# Tuning a minibinder against an ASCH domain-containing protein

The target is an ASCH domain-containing protein from Methylobacteriaceae.

Target sequence: MAGKDLYGVQAFILDRLGKLIQGRFWTCKNADEARKLAEGRVNGGYATGAAAFYRTGAGEFDEGEAVTIATYGQVPAGIVDALPF

Starting binder sequence: QDFSPLIKALGDDLDYALINAEDFSYHLFTIKSIESRNKVLNYIKKEFPNYKKKILSPNVTRFIDKKKGVIVFEAIAIDGDGSTFYQFLFRVDN

Co-folded model of the target and the binder:
Amino acid sequence: MAGKDLYGVQAFILDRLGKLIQGRFWTCKNADEARKLAEGRVNGGYATGAAAFYRTGAGEFDEGEAVTIATYGQVPAGIVDALPF
Amino acid sequence: QDFSPLIKALGDDLDYALINAEDFSYHLFTIKSIESRNKVLNYIKKEFPNYKKKILSPNVTRFIDKKKGVIVFEAIAIDGDGSTFYQFLFRVDN
């Protein structure tokens, strides 16, 4: 399996029913950038929650496993399964 | 893969990011309008004629073209004002 290949941030927003729904995703250059961006979105009031993560690039039909670096605010249970990318 | 024509066509609606990794390059297109979404979908149909499409969830769709070595994820997302916007992440084999 390939090593760490993509760092990212996934934001989450509360809908009118109080359910966490998907907000914006960002690509990041490394883990430090992902942590800072995720924390900043939540602390700045732009998102209800955010997860910083990386993926291993696994192969042709396998987007790799997501590994959580950090979460901030409110994120879905089973955050790895909630990441769209 | 040459994304220059798509980037030009999307103009000011596009927020584009590129990450080059060892085995893959990741091209993230963030766009707001349905017109721009249709431009990206048409680009996918034209450039990846052998693609296979799978709806992974109500808001996430995956396109794979094995011959071209490309995986594309489309996510339909909501911003803070309740409006819909779209992100396409292209993973391209190096």

All structures and binding effects described here are predicted by computation rather than measured in a laboratory.

## Mutant 1

Problem: In predicted binding, is L28T + A77L an improvement or a regression over the starting binder?

Solution: A large regression, so the start remains the working design. In binder strand 2, L28 lies against target F25, W26 and T27, whereas the shorter threonine only grazes T27. In strand 5, L77 loses alanine's faint contact with target Q22 and G23. The binder shifts position, and either edit could be responsible.

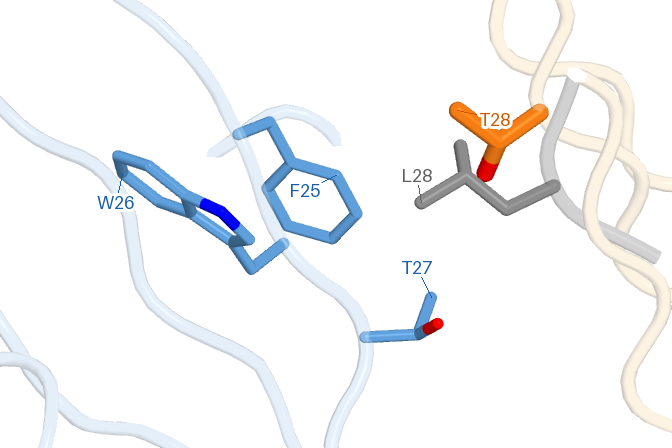
L28T beside target F25, W26 and T27, with the old side chain gray, the new one orange and target residues blue. Here and below, any dashes link polar atoms that lie close in one sampled model; the discussion ignores those that don't recur across predictions.

## Mutant 2

Problem: Does F73K + L89F weaken or strengthen the modelled association?

Solution: It does neither. Binder K73, in strand 5, keeps target F85 while adding a salt bridge to E63 and a hydrogen bond to the P84 backbone. In strand 6, F89 reaches beyond target F85 to L6, F25 and T27. Packing lost by binder I19 and L28 may offset these gains.

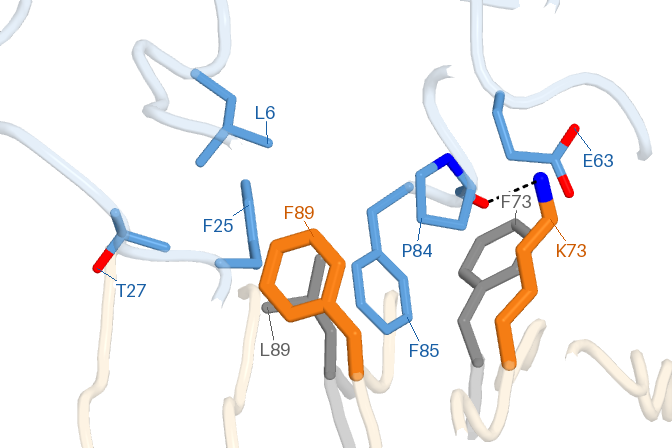
F73K and L89F with target L6, F25, T27, E63, P84 and F85.

## Mutant 3

Problem: Does Y26F + I64Y hurt predicted binding?

Solution: No, it is essentially unchanged. Binder position 26, in strand 2, loses its hydrogen bond to target D5 but still rests against D5 and L6, suggesting that the hydroxyl is dispensable. In strand 4, Y64 meets target F61 as isoleucine does.

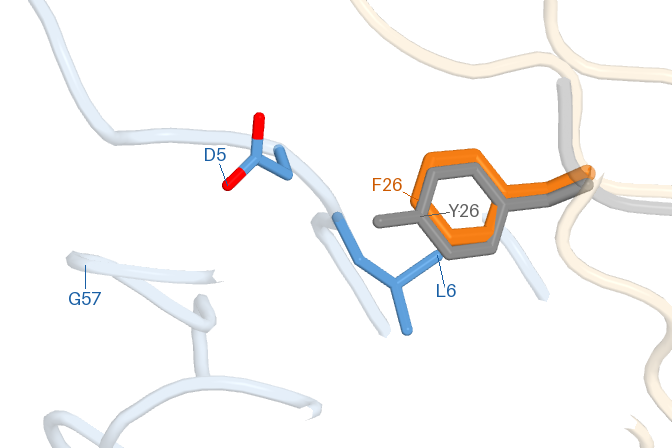
Y26F near target D5 and L6.

## Mutant 4

Problem: Should I prioritize Y26F + T30E when choosing binders to make?

Solution: No, predicted binding falls sharply. Binder F26 again touches target D5 and L6. Along strand 2, E30 turns a marginal contact with target R24 into a salt bridge, while binder D15 loses its own bridge to that arginine and I19 and L28 lose some packing. Since mutant 3 tolerates Y26F, T30E is the likelier cause, perhaps by competing for an already paired charge.

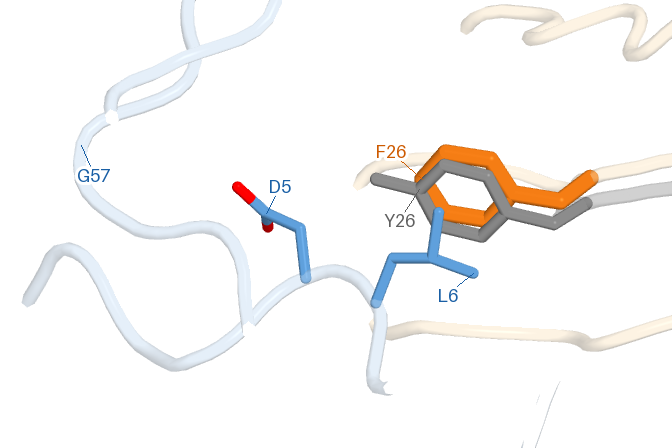
Y26F with target D5, L6 and G57.

## Mutant 5

Problem: In which direction does D15E + F73Y shift predicted affinity?

Solution: Neither direction. In binder strand 1, the longer E15 preserves the salt bridge to target R24. Binder Y73 retains the ring's contacts with target E63 and F85 and adds a hydrogen bond to E63, with no evident net benefit.

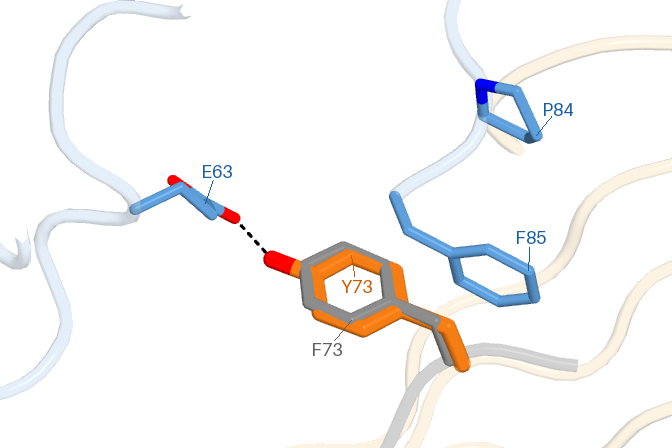
F73Y beside target E63, P84 and F85.

## Mutant 6

Problem: Does G80E + D93K improve computed binding?

Solution: Yes, and this mutant becomes the working design. Neither original residue has a lasting target contact. Now binder loop residue E80 forms a salt bridge with target R41 and leans on Y46, while K93 in strand 6 pairs with target E60. Complementary charges at unused positions plausibly explain the gain, though neither edit is tested alone.

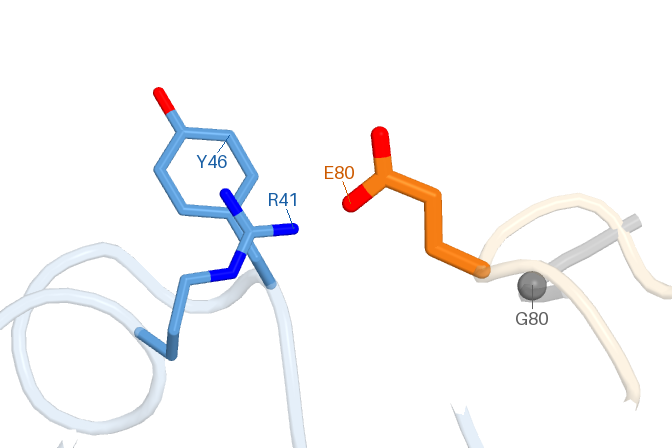
G80E with target R41 and Y46.

## Mutant 7

Problem: Is F73Y + R91K a predicted improvement or regression over the working design?

Solution: Neither; it performs on par. Binder Y73 hydrogen-bonds to target E63 and stays against F85. In strand 6, R91 bonds to the backbone of target G59, E60 and D62, and lysine keeps G59 and D62. New contacts from binder E22 and F24 may balance losses that include binder E80's salt bridge.

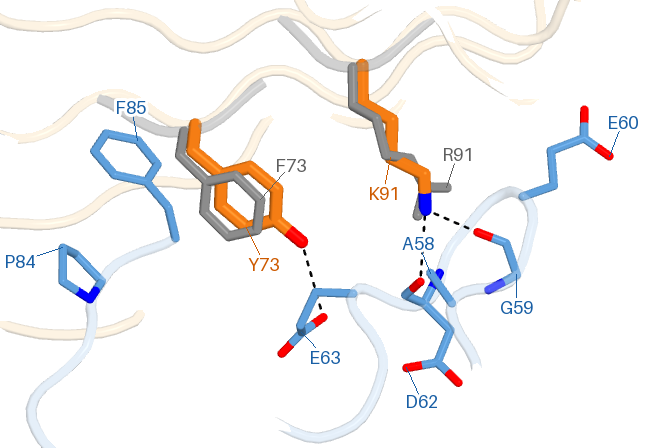
R91K and F73Y with target G59, E60, D62, E63 and F85.

## Mutant 8

Problem: Does Y26V + Q87D weaken or strengthen the predicted association?

Solution: It weakens it greatly. Binder Q87, in strand 6, lies against target R24 and F25 and hydrogen-bonds to the F25 backbone. Aspartate, shorter and lacking an amide donor, hardly reaches F25. Binder V26 only brushes target L6, where the ring had packed, and the binder shifts. Both losses could matter.

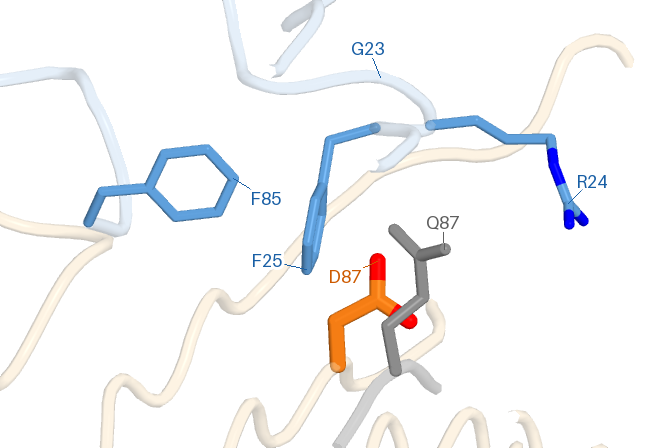
Q87D near target R24, F25 and F85.

## Mutant 9

Problem: Does A17V + L89R hurt modelled binding?

Solution: Yes, it does. Binder position 17, in strand 1, skims target T27 either way. Binder R89 gives up leucine's contact with target F25 and gains a salt bridge to E63 and a bond to the F85 backbone, but approaches the target's positive R55. Repulsion and a charge in greasy surroundings may outweigh the new bonds.

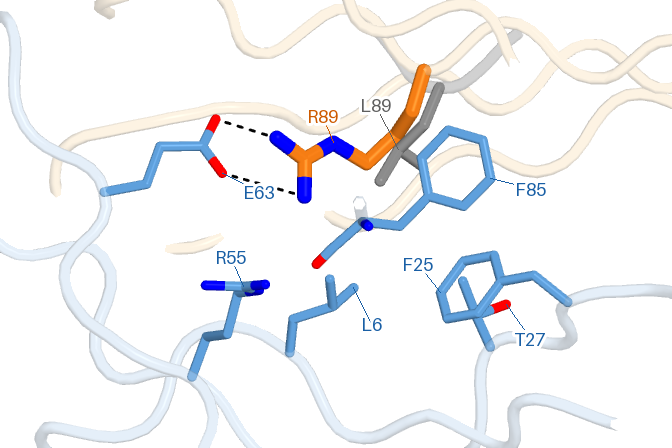
L89R among target F25, R55, E63 and F85.

## Mutant 10

Problem: Should I prioritize A21R + L89W?

Solution: No, expected binding falls steeply. In a binder loop, R21 reaches target G3 and the D5 backbone, where alanine has no stable contact. Binder W89 adds target L6 and T27 to F25 and F85, but binder I19 and L28 lose packing and E80 loses its salt bridge. The tolerated F89 of mutant 2 touches the same residues, so tryptophan's bulk or the new arginine may be at fault.

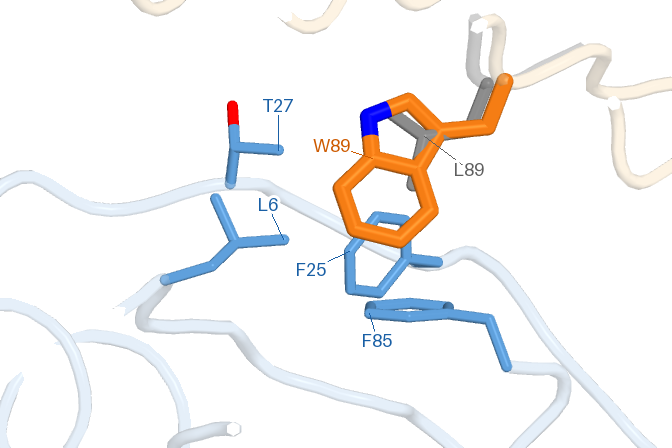
L89W among target L6, F25, T27 and F85.

## Mutant 11

Problem: Which way does N59S + V60Y move predicted affinity?

Solution: Neither way. Serine loses the hydrogen bond from binder loop residue N59 to target Q22. In strand 4, Y60 keeps valine's contact with target P84 and adds a bond to its backbone, possibly an even trade.

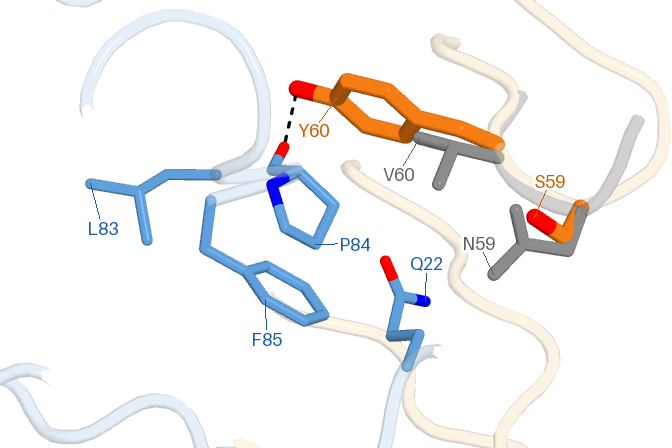
N59S and V60Y near target Q22 and P84.

## Mutant 12

Problem: Does A21L + F73K improve predicted binding?

Solution: Yes, and both edits join the working design. Binder L21 settles against target G3, D5 and L6, which alanine does not steadily reach. Binder K73 keeps phenylalanine's packing with target E63 and F85, while its amine pairs with E63 and bonds to the P84 backbone. F73K also appears in the neutral mutant 2, with another partner, so the credit cannot be divided.

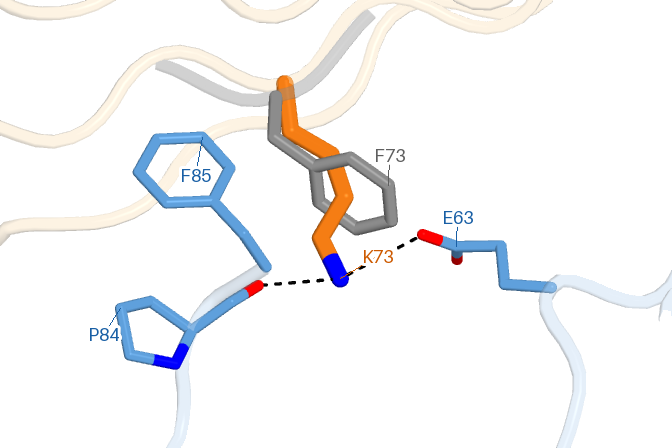
F73K beside target E63, P84 and F85.

## Mutant 13

Problem: In computed binding, is I19K + E22D an improvement or a regression?

Solution: Neither; it matches the working design. In binder strand 1, K19 keeps target L6 and T27, presumably through its hydrocarbon stem, and trades K29 for C28. Binder loop residue D22 preserves contact with target K4 and the bond to G3, which runs between backbones and needs no particular side chain.

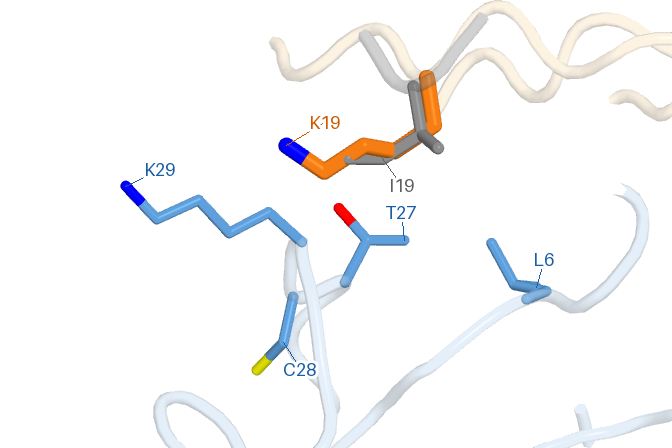
I19K with target L6, T27, C28 and K29.

## Mutant 14

Problem: Does A75Q + K93Y weaken or strengthen the modelled association?

Solution: It does neither. In binder strand 5, Q75 keeps alanine's contact with target F85 and adds hydrogen bonds to Q10, Q22 and the G23 backbone. Binder Y93 touches target E60 but cannot form lysine's salt bridge, and binder N59 releases target Q22. Gains and losses may cancel.

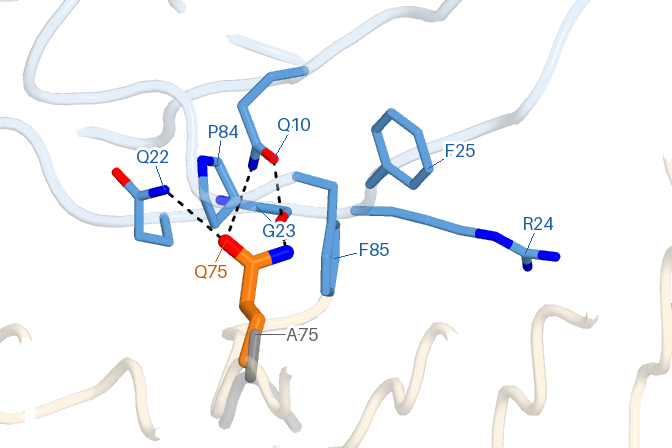
A75Q among target Q10, Q22, G23, P84 and F85.

## Mutant 15

Problem: Does I19T + F24Y hurt predicted binding?

Solution: No, it stays about level. Binder T19 keeps target L6, loses K29 and swaps packing for a hydrogen bond at T27. In strand 2, F24 lies against target A58 and G59; tyrosine keeps A58 and bonds to the G59 and E60 backbone. Both sites seem to accept a hydroxyl that finds a partner.

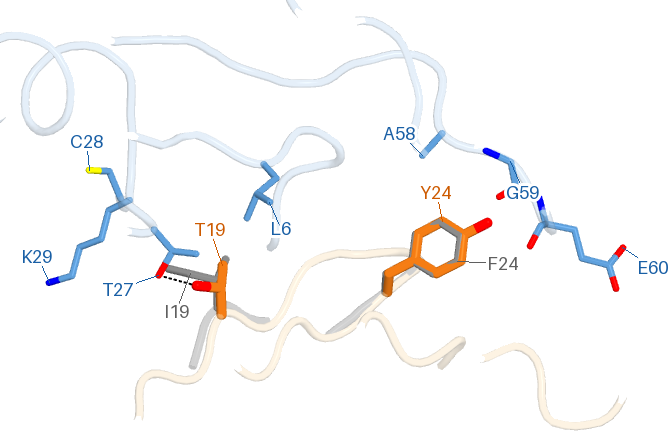
I19T and F24Y with target L6, T27, A58, G59 and E60.

## Mutant 16

Problem: Should Y26F + R62G take priority among binders to make?

Solution: There is no particular reason; predicted binding is unchanged. Binder F26 keeps tyrosine's contact with target L6. In strand 4, glycine removes R62's salt bridge to target E63, which may be expendable because binder K73 also pairs with that glutamate.

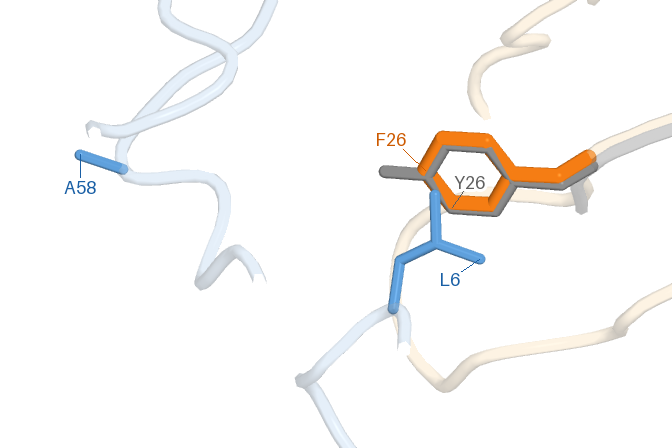
Y26F near target L6 and A58.

## Mutant 17

Problem: In which direction does A75I + A77L shift expected affinity?

Solution: Far downward. Binder I75 meets target P84 instead of F85, while L77 touches target Q22 and G23 as alanine does. Binder V60, I71 and I78 all lose packing, suggesting that added bulk in strand 5 holds the surfaces apart. A77L also features in the poor mutant 1, which makes it a suspect without isolating it.

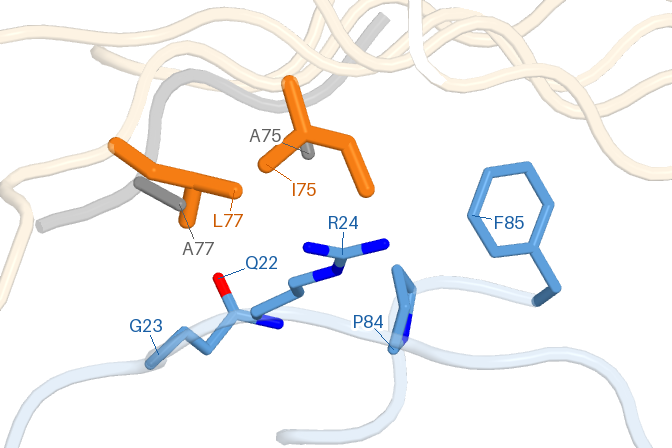
A75I and A77L with target Q22, G23, P84 and F85.

## Mutant 18

Problem: Does D23E + Q87S improve computed binding?

Solution: No, it makes it much worse. Binder loop position 23 has no lasting target contact in either form. Binder S87 loses all of glutamine's contacts with target R24, F25 and F85, including the bond to the F25 backbone. Together with mutant 8, this suggests that glutamine's reach and amide matter.

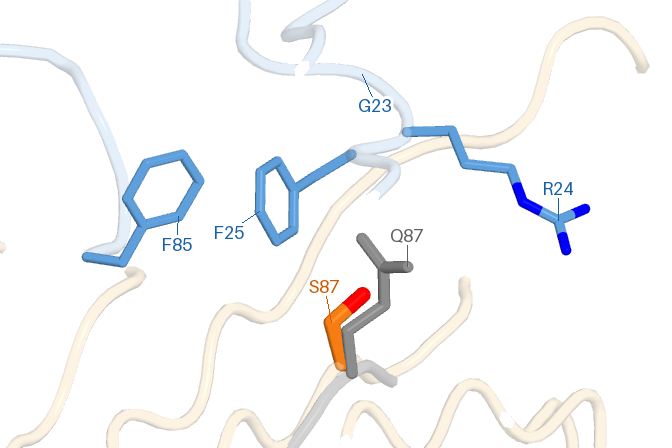
Q87S near target R24, F25 and F85.

## Mutant 19

Problem: In predicted binding, is L21Y + R91Y an improvement or a regression?

Solution: A regression. Binder Y21 contacts target G3, K4 and the D5 backbone but abandons L6. Binder Y91 rests on target A58 and forfeits arginine's bonds to the G59, E60 and D62 backbone. Either the hydrophobic or the polar loss could explain the drop.

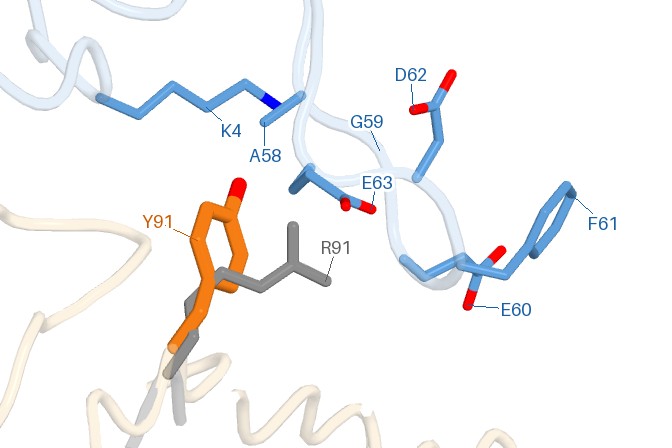
R91Y beside target A58, G59, E60 and D62.

## What this target wants from a binder

The best design is mutant 12, which carries A21L + F73K + G80E + D93K and is predicted to bind far better than the start.

Final sequence: QDFSPLIKALGDDLDYALINLEDFSYHLFTIKSIESRNKVLNYIKKEFPNYKKKILSPNVTRFIDKKKGVIVKEAIAIDEDGSTFYQFLFRVKN

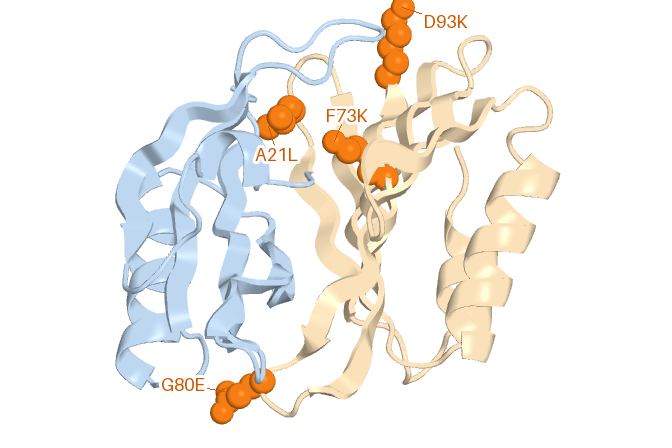
The final complex, with the target pale blue, the binder pale orange and side chains that differ from the start as orange spheres.

Along the target strand from I21 to T27, the predictions favor binder Q87 for its bond to the F25 backbone, leucine at 28 for hydrophobic packing, a small alanine at 77 and an acid at 15 facing target R24. Against target F85, they favor leucine or phenylalanine at binder position 89.

Around this core, they favor binder L21 against target L6, E80 near target R41 and Y46, and positive side chains at 73, 91 and 93 facing the target's acidic loop from E60 to E63. Binder positions 19, 22, 24, 59, 60, 62 and 64 tolerate the alternatives tried, and 26 accepts tyrosine or phenylalanine.

Because edits come in pairs, individual blame remains an inference. With that caution, the predictions disfavor shortening binder residues 26, 28 or 87, branched hydrophobic bulk at 75 and 77, a competing acid at 30, arginine or tryptophan at 89, arginine or tyrosine at 21, and tyrosine at 91.